Swapping Residues in a Helical Minibinder Against a NUDIX Domain Protein

The target was a NUDIX domain-containing protein, and the sequence used may be one domain of it. NUDIX proteins are best known as hydrolases that cut nucleoside diphosphates linked to another group. The binder was a helical minibinder of 86 residues.

Target sequence: MNSRTIVSAIIEKDNKLLFGRKSPNIGPYPNTWHLLGGGMKKNETFESAVRREVKEEANIDVEIIEKVGVDEDDEPNKHGQLTHYIFHVYKVRYISGEIKPGDDITELKWIDKDKINELDLCRPSKKLFSD

Starting binder sequence: ESLLQKVARIRAEYDRLARKPVLTEADRKELIRILVKLLTYRVELEAMLPSESAEERAALERMIAEIERLIREIEAELERAARAAQ

Co-folded model of the target and the binder:
Amino acid sequence: MNSRTIVSAIIEKDNKLLFGRKSPNIGPYPNTWHLLGGGMKKNETFESAVRREVKEEANIDVEIIEKVGVDEDDEPNKHGQLTHYIFHVYKVRYISGEIKPGDDITELKWIDKDKINELDLCRPSKKLFSD
Amino acid sequence: ESLLQKVARIRAEYDRLARKPVLTEADRKELIRILVKLLTYRVELEAMLPSESAEERAALERMIAEIERLIREIEAELERAARAAQ
Repeated sequence: MNSRTIVSAIIEKDNKLLFGRKSPNIGPYPNTWHLLGGGMKKNETFESAVRREVKEEANIDVEIIEKVGVDEDDEPNKHGQLTHYIFHVYKVRYISGEIKPGDDITELKWIDKDKINELDLCRPSKKLFSD
Repeated sequence: ESLLQKVARIRAEYDRLARKPVLTEADRKELIRILVKLLTYRVELEAMLPSESAEERAALERMIAEIERLIREIEAELERAARAAQ
């Protein structure tokens, strides 16, 4: 089974978190909301990968607050191949920029922290925000 | 078992892995398990800070700093493994 390391960002601005959504036919979690993030590039730390992915996907700058979790899940990748995902999750703070969907993100939304449980979250994100 | 004892035990588990010249896939999974526990202990220690005396708070802060050092060391190892797998 393939294995892939992903960094994920819990992006805070005031009392809101930023989530993204991809086209219905892309990736393992179609039509659900998810944290921004992605794979590592050569010679990156987890933190540098977080900053890069957030910039690529949402066009904003963030500062790292802290690592908050590591999670694992088995899901088909965008080619249908069963993949073991390892998610390194960081809490980050919005610094600047106007959100603009980039890469394969089609929609971005600031969600009030009190309303996260009303969102149709992908399975990995559900784990992070459940009690 | 006290939180101090839990931190000491998890530190010993990490030290054993860190002495190995080459880490296996099973070792990397063990590092992830250790990392999850360290993150949990950090949350528990931080929750104790507001209710402790200044002397006790300083001791807790030293424990938290130790945990953060361990987290960074484990992250460095896992980052190397993730880049090598690409």

The site on the target combined two kinds of surface. One was a stretch of strands, with K67, V68, G69 and V70 at its center, the acidic residues E66, E72 and D74 around them, and H84, I86, H88 and Y90 nearby. The other was a loop from M40 to T45 leading into F46, at the start of a helix. Every structure and every binding result described here came from a prediction model, and none was measured in a laboratory.

In the starting model, the binder's second helix lay over the strands. Its I32 touched the target's I86, L35 sat against K67 and V70, L39 met V68 and G69, and R42 formed a salt bridge with E66. The third helix covered the loop and F46. There E75 paired with the target's K67, L78 and E79 both touched F46, and E79 also hydrogen-bonded to the backbone of F46. Farther along, A82 met T5, and R83 reached N43 and E44. Each variant below was compared with the incumbent, the best design up to that point.

The first variant was L35G, in the middle of helix 2, and predicted binding was reduced. L35 had rested on the target's K67 and V70. G35 had no side chain to offer them, and the modelled pose shifted until its only contact was a faint one with the target's L82. Glycine also loosens helices, which may have contributed. The incumbent stayed as it was.

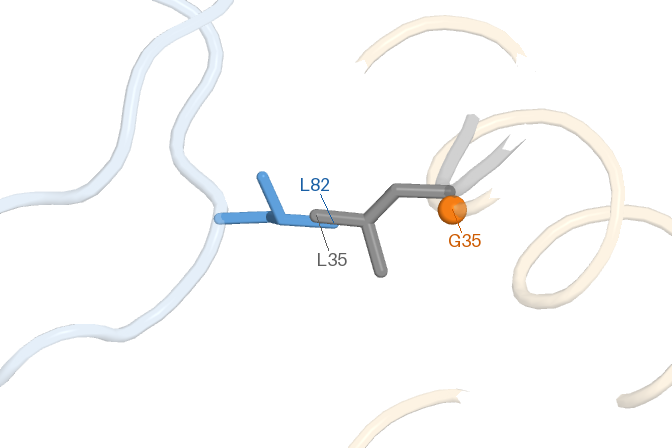
Close-up of L35G, with the old side chain in gray, the new one in orange and the target's L82 in blue. The close-ups each come from a single predicted structure, whose polar contacts are dashed; the text follows the consensus of the predictions, so the two can differ.

The second variant was E25D+E79R, and it brought a large predicted loss. E25 had no steady contact with the target, whereas E79 on helix 3 touched T45 and F46 and hydrogen-bonded to the F46 backbone. With both swaps in place, the model gave no dependable pose, so the new contacts could not be read. The change from negative to positive charge at 79 is a likely cause, but the pair was not separated. The incumbent was kept.

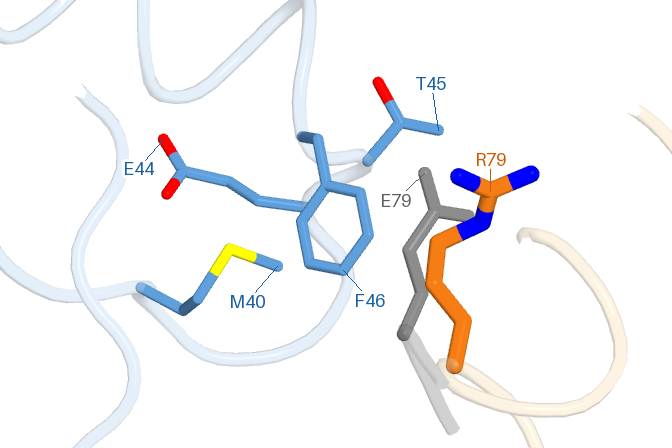
Close-up of E79R from the variant E25D+E79R, with the target's M40, E44, T45 and F46.

E75R came next, also on helix 3, and again the predicted loss was large. E75 had touched F46, paired with K67 and hydrogen-bonded to Y90 on the target. Arginine would have put a positive charge near the positive K67, and repulsion probably explains why no reliable pose emerged. The design carried forward did not change.

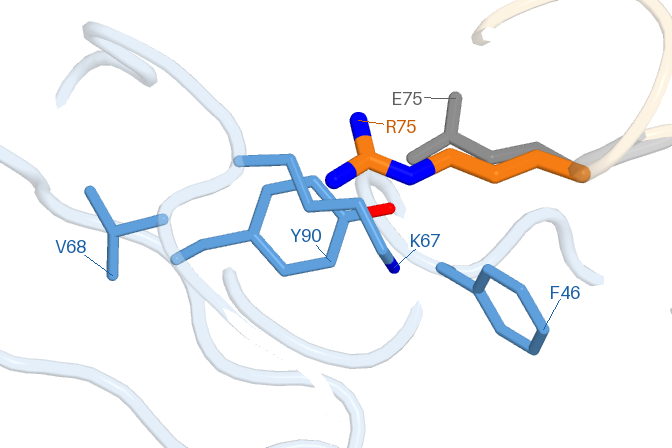
Close-up of E75R, with the target's F46, K67, V68 and Y90.

With E79L, predicted binding was strongly reduced. L79 still touched the target's F46 but lost T45 and the hydrogen bond to the F46 backbone, and the binder's L78 lost its own contact with F46. Leucine cannot form a side-chain hydrogen bond, so greasy contact alone seems not to have made up for the missing polar one. The incumbent remained in place.

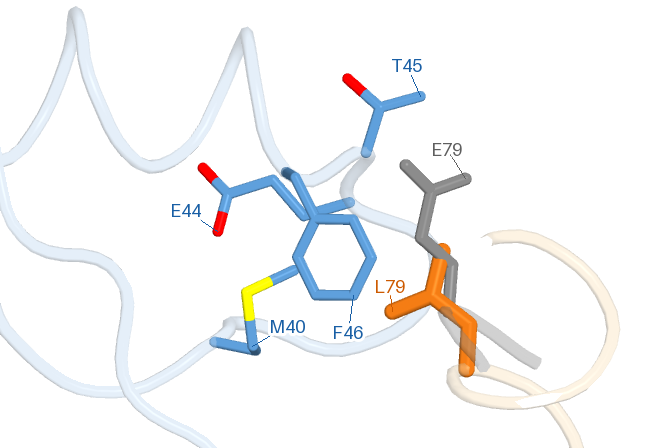
Close-up of E79L, with the target's M40, E44, T45 and F46.

E79M was another large predicted loss. Methionine is closer to glutamate in length, but it is mostly nonpolar and a poor substitute in hydrogen bonding. The model reached no trustworthy pose, so that reading is tentative. The variant was set aside.

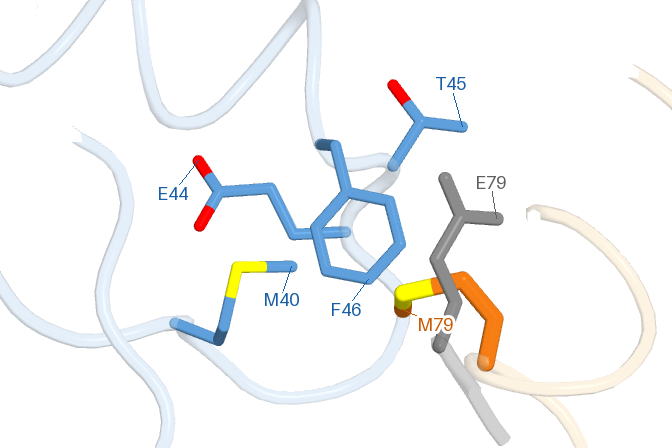
Close-up of E79M, with the target's M40, E44, T45 and F46.

L35A+R83H left predicted binding unchanged. A35 kept only a slight touch on the target's V70 where leucine had met K67 and V70. At the far end of helix 3, H83 kept the hydrogen bond to the E44 backbone and spread its contacts over M40, K42, N43 and E44, while L78 gained H88. The losses and gains may have offset each other, though the pair cannot show which swap did what. With no gain, the incumbent was retained.

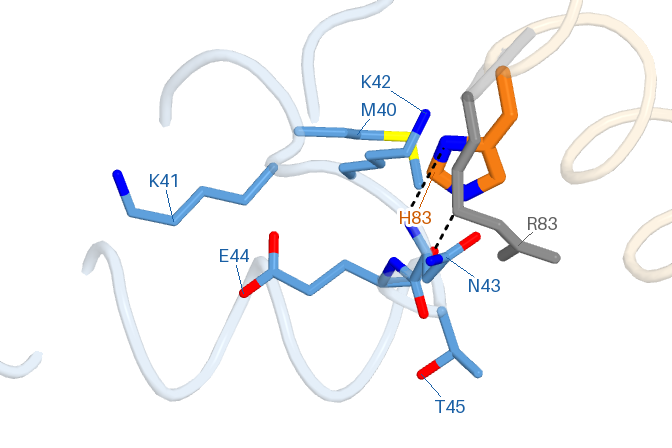
Close-up of R83H from the variant L35A+R83H, with the target's M40, K41, K42, N43, E44 and T45.

I32L+L35T also gave an unchanged prediction. L32 still touched the target's I86, and T35 still touched K67 and V70. The binder's I71 gained K67, and E75 gained contact with Y90. Both swaps kept side chains able to cover the same residues, which fits the flat result. The incumbent stood.

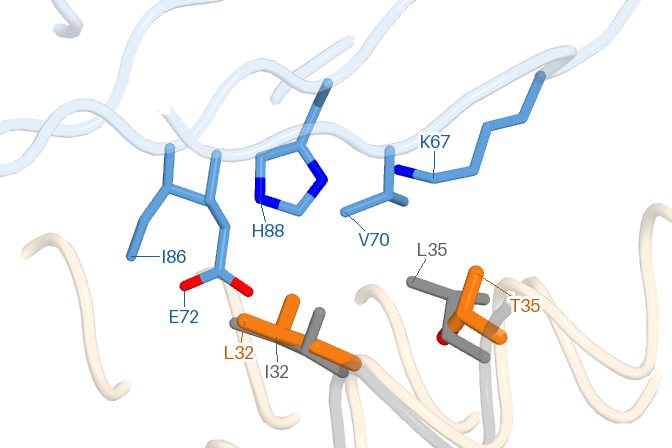
Close-up of I32L and L35T, with the target's K67, V70, E72, I86 and H88.

For E75D, predicted binding was improved. The listed contacts did not explain it: D75 touched F46 and K67, paired with K67 and hydrogen-bonded to Y90, just as E75 had. Aspartate carries the same charge on a side chain one carbon shorter, and a better fit is possible but not shown. This variant became the new incumbent.

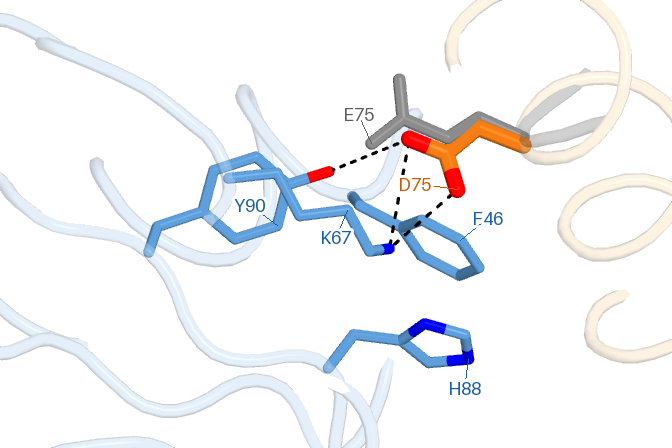
Close-up of E75D, with the target's F46, K67, H88 and Y90.

K29R+L35E, both on helix 2, improved predicted binding again. K29 had made no steady contact, whereas R29 formed salt bridges with the target's E72 and D74 and reached H84 with a hydrogen bond. E35 held the contacts with K67 and V70 and added a salt bridge with K67. D75 lost its hydrogen bond to Y90. Opposite charges now faced each other at both positions, a plausible source of the gain, although the two swaps were never tested apart. The pair was carried forward as the new incumbent, together with D75.

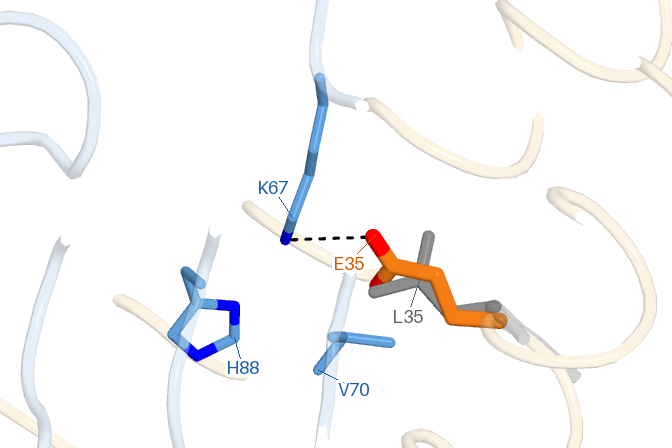
Close-up of L35E from the variant K29R+L35E, with the target's K67, V70 and H88.

D75Y then produced a large predicted loss. D75 had touched F46 and paired with K67. Tyrosine is much bulkier and has no negative charge, and the model found no dependable pose for it. Size may have been the problem, but without a pose that is only a guess. The incumbent did not change.

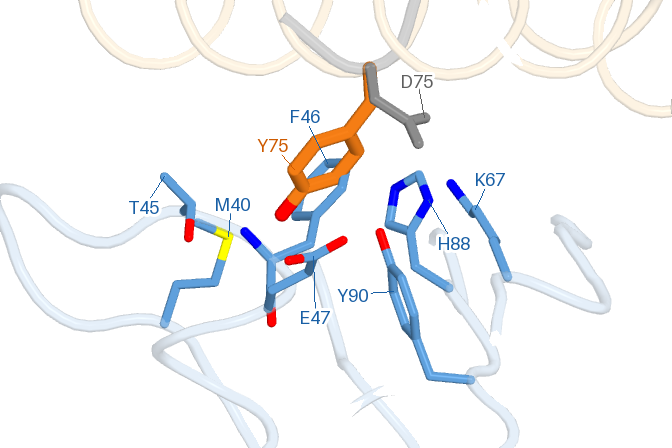
Close-up of D75Y, with the target's M40, T45, F46, E47, K67, H88 and Y90.

D75V, at the same position, left predicted binding unchanged. V75 kept contact with the target's F46 and K67 but gave up the salt bridge with K67, and R29 lost its links to D74 and H84. A small nonpolar side chain was evidently tolerated in the model, perhaps because it still covered the same two residues. It offered no gain, so D75 was kept.

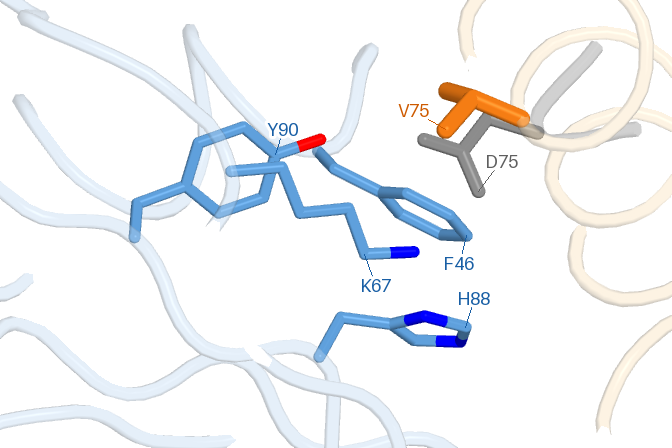
Close-up of D75V, with the target's F46, K67, H88 and Y90.

R42Y+E79D suffered a large predicted loss. R42 had paired with the target's E66 and hydrogen-bonded to the K67 backbone, while Y42 kept only a hydrogen bond to E66. D79, shorter than glutamate, lost T45 and the F46 backbone and grazed M40 and F46. L78 also came away from F46. Contacts were lost at both positions, so the blame cannot be divided. The variant was dropped.

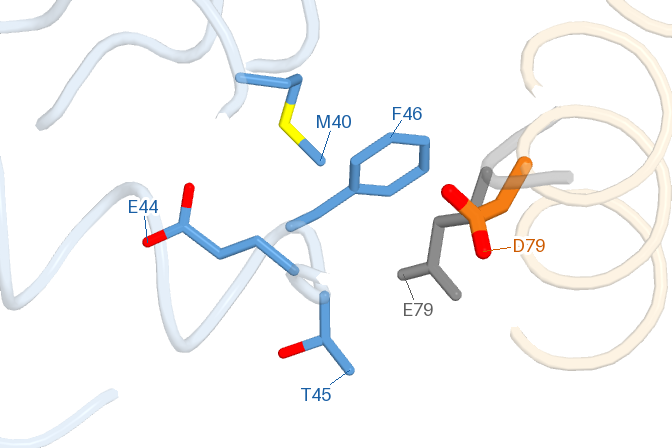
Close-up of E79D from the variant R42Y+E79D, with the target's M40, E44, T45 and F46.

E35W+R42S was predicted to bind far less well. The incumbent's E35 and R42 formed salt bridges with the target's K67 and E66. Tryptophan and serine carry no charge, so neither pairing could survive, and the model gave no pose worth interpreting. Which swap mattered more is unknown. The incumbent held.

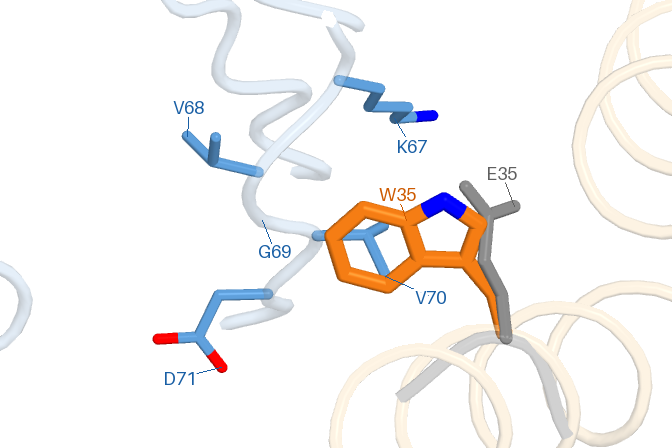
Close-up of E35W from the variant E35W+R42S, with the target's K67, V68, G69, V70 and D71.

V36A+A82M came out unchanged in the prediction. On helix 2, A36 retained only a trace of the contact V36 had made with the target's V70. On helix 3, M82 kept T5 and added M40 and F46. The longer methionine may have repaid what the smaller alanine gave up, but only the sum was seen. The incumbent was not replaced.

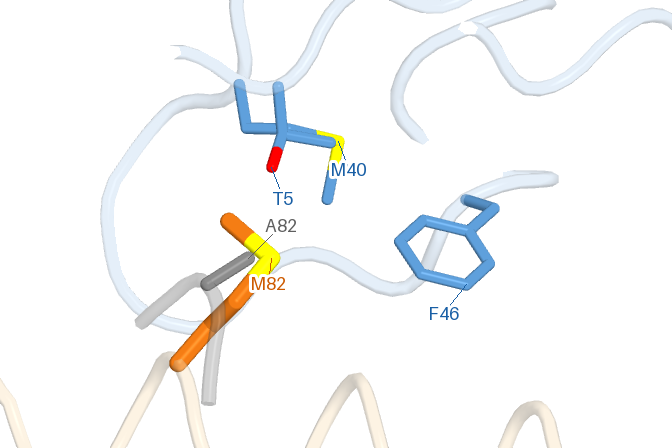
Close-up of A82M from the variant V36A+A82M, with the target's T5, M40 and F46.

D75E+E79A restored glutamate at 75 and shortened 79, with a large predicted loss. E75 regained the hydrogen bond to the target's Y90 and kept its pairing with K67, but it also came near the negative E47. A79 touched F46 without T45 or the backbone hydrogen bond, and R29 lost D74 and H84. Alanine's inability to make that hydrogen bond is a reasonable suspect, though the swaps came together. The incumbent was retained.

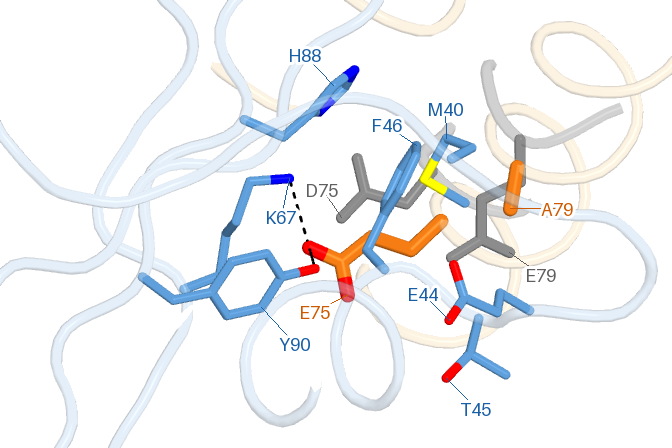
Close-up of D75E and E79A, with the target's M40, E44, T45, F46, K67, H88 and Y90.

In D75E+A82D, predicted binding was reduced, though less severely. E75 again paired with K67 and hydrogen-bonded to Y90, and D82 added a hydrogen bond to the target's T5. Elsewhere, R29 lost its salt bridge with D74, I32 lost E72, and E35 lost some of its contact with K67. These losses on helix 2 may have outweighed the added hydrogen bonds. Neither swap was adopted.

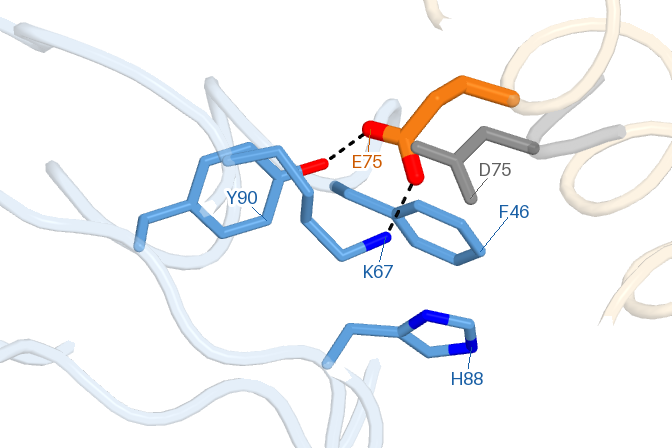
Close-up of D75E from the variant D75E+A82D, with the target's F46, K67, H88 and Y90.

E79Q, tested alone, made no difference to predicted binding. Q79 touched the target's T45 and F46 and kept the hydrogen bond to the F46 backbone, exactly as E79 had. Glutamine is nearly the same size but uncharged, which suggests that the negative charge was not essential here. E79 remained in the incumbent.

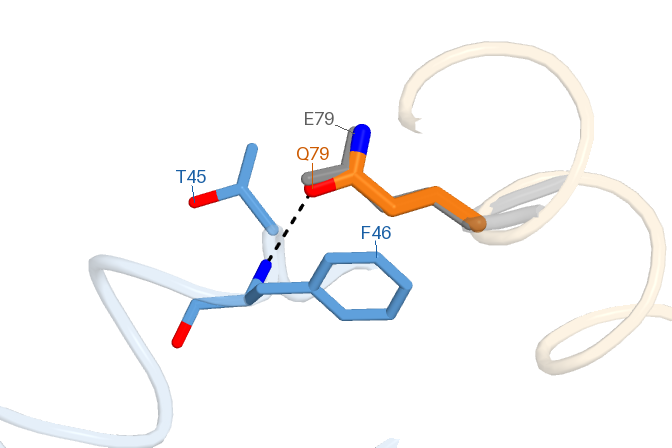
Close-up of E79Q, with the target's T45 and F46.

I32A+E35Q led to a large predicted loss. I32 had covered the target's V70, E72 and I86, whereas A32 lost I86 and only skimmed the other two. Q35 still touched K67 and V70 but replaced the salt bridge with a hydrogen bond, and R29 lost its pairing with E72. Less nonpolar cover and less charge pairing both fit the result, with no way to rank them. The incumbent stayed.

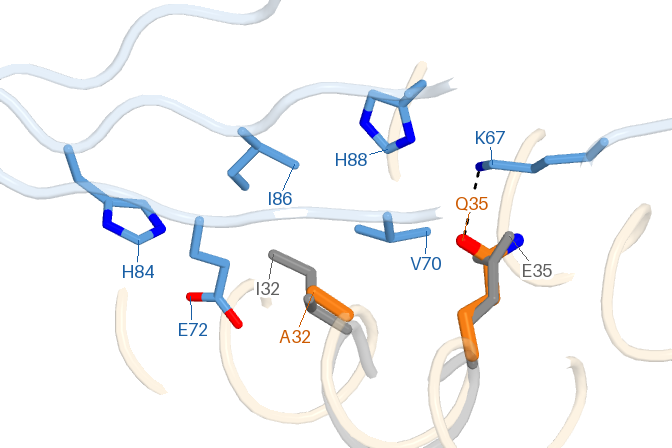
Close-up of I32A and E35Q, with the target's K67, V70, E72, H84, I86 and H88.

E35F+E46A also brought a large predicted loss. F35 touched K67 and V70 but could not pair with K67. A46 removed a negative charge that had sat near the target's E66, a change that might have been expected to help. Yet R42 lost its salt bridge with E66, R29 lost E72, and L39 lost V68. The lost charge pairs may account for the drop, but the swaps were not separated.

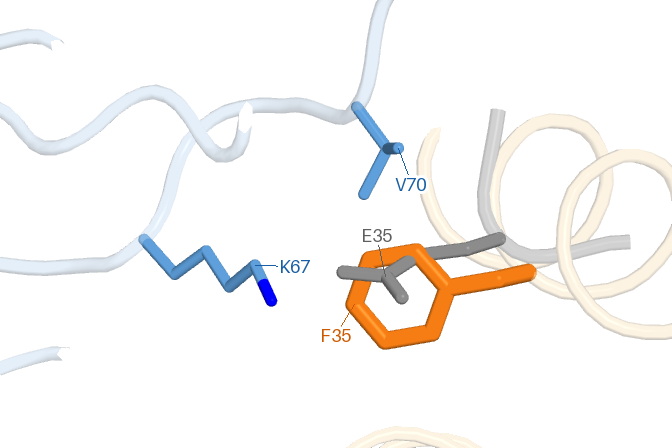
Close-up of E35F from the variant E35F+E46A, with the target's K67 and V70.

The best design overall was therefore the starting binder with E75D, K29R and L35E, and its predicted gain over the start was large.

Final binder sequence: ESLLQKVARIRAEYDRLARKPVLTEADRRELIRIEVKLLTYRVELEAMLPSESAEERAALERMIAEIERLIREIDAELERAARAAQ

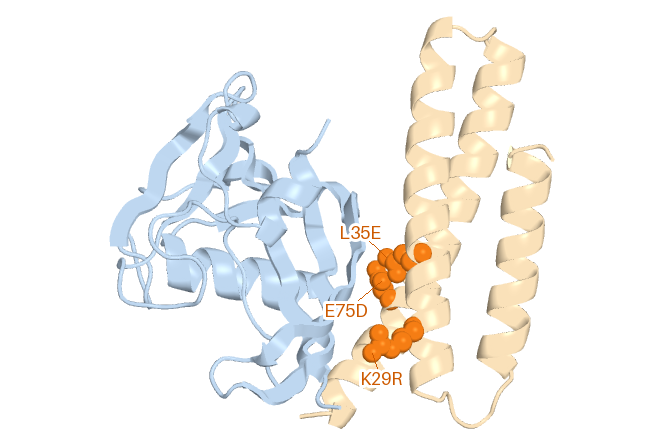
The whole final complex, with the target in pale blue, the binder in pale orange and the side chains that differ from the start as orange spheres.

Taken together, the predictions favor a binder that matches this target's charges while keeping its nonpolar patches covered. Position 79 gave the clearest lesson: it wants a polar side chain of glutamate's size that can hydrogen-bond to the F46 backbone. Glutamine served as well as glutamate, while leucine and methionine, each tested alone, were far worse. Arginine, aspartate and alanine also failed there, but in company with other swaps.

Position 75, facing F46 and K67, favored compact aspartate. Valine matched it, so the salt bridge with K67 was not strictly needed, while arginine and tyrosine are best avoided. At position 35, near K67 and V70, glutamate was part of a winning pair. Alanine and threonine were tolerated in pairs, glycine alone was harmful, and the large aromatics appeared only in failing pairs. Arginine at 29 is favored for reaching E72, D74 and H84, though its gain was shared with E35.

Other positions call for more caution. I32 seems worth keeping as a sizeable nonpolar residue over V70 and I86, since leucine was tolerated and alanine was not, both in pairs. R42 is best left to pair with E66, as both variants that replaced it did badly alongside a second swap. At 82, facing T5, methionine was tolerated and aspartate was not, again only in pairs. L39 and L78, which cover G69 and F46, were never swapped, so their value is inferred from contacts alone.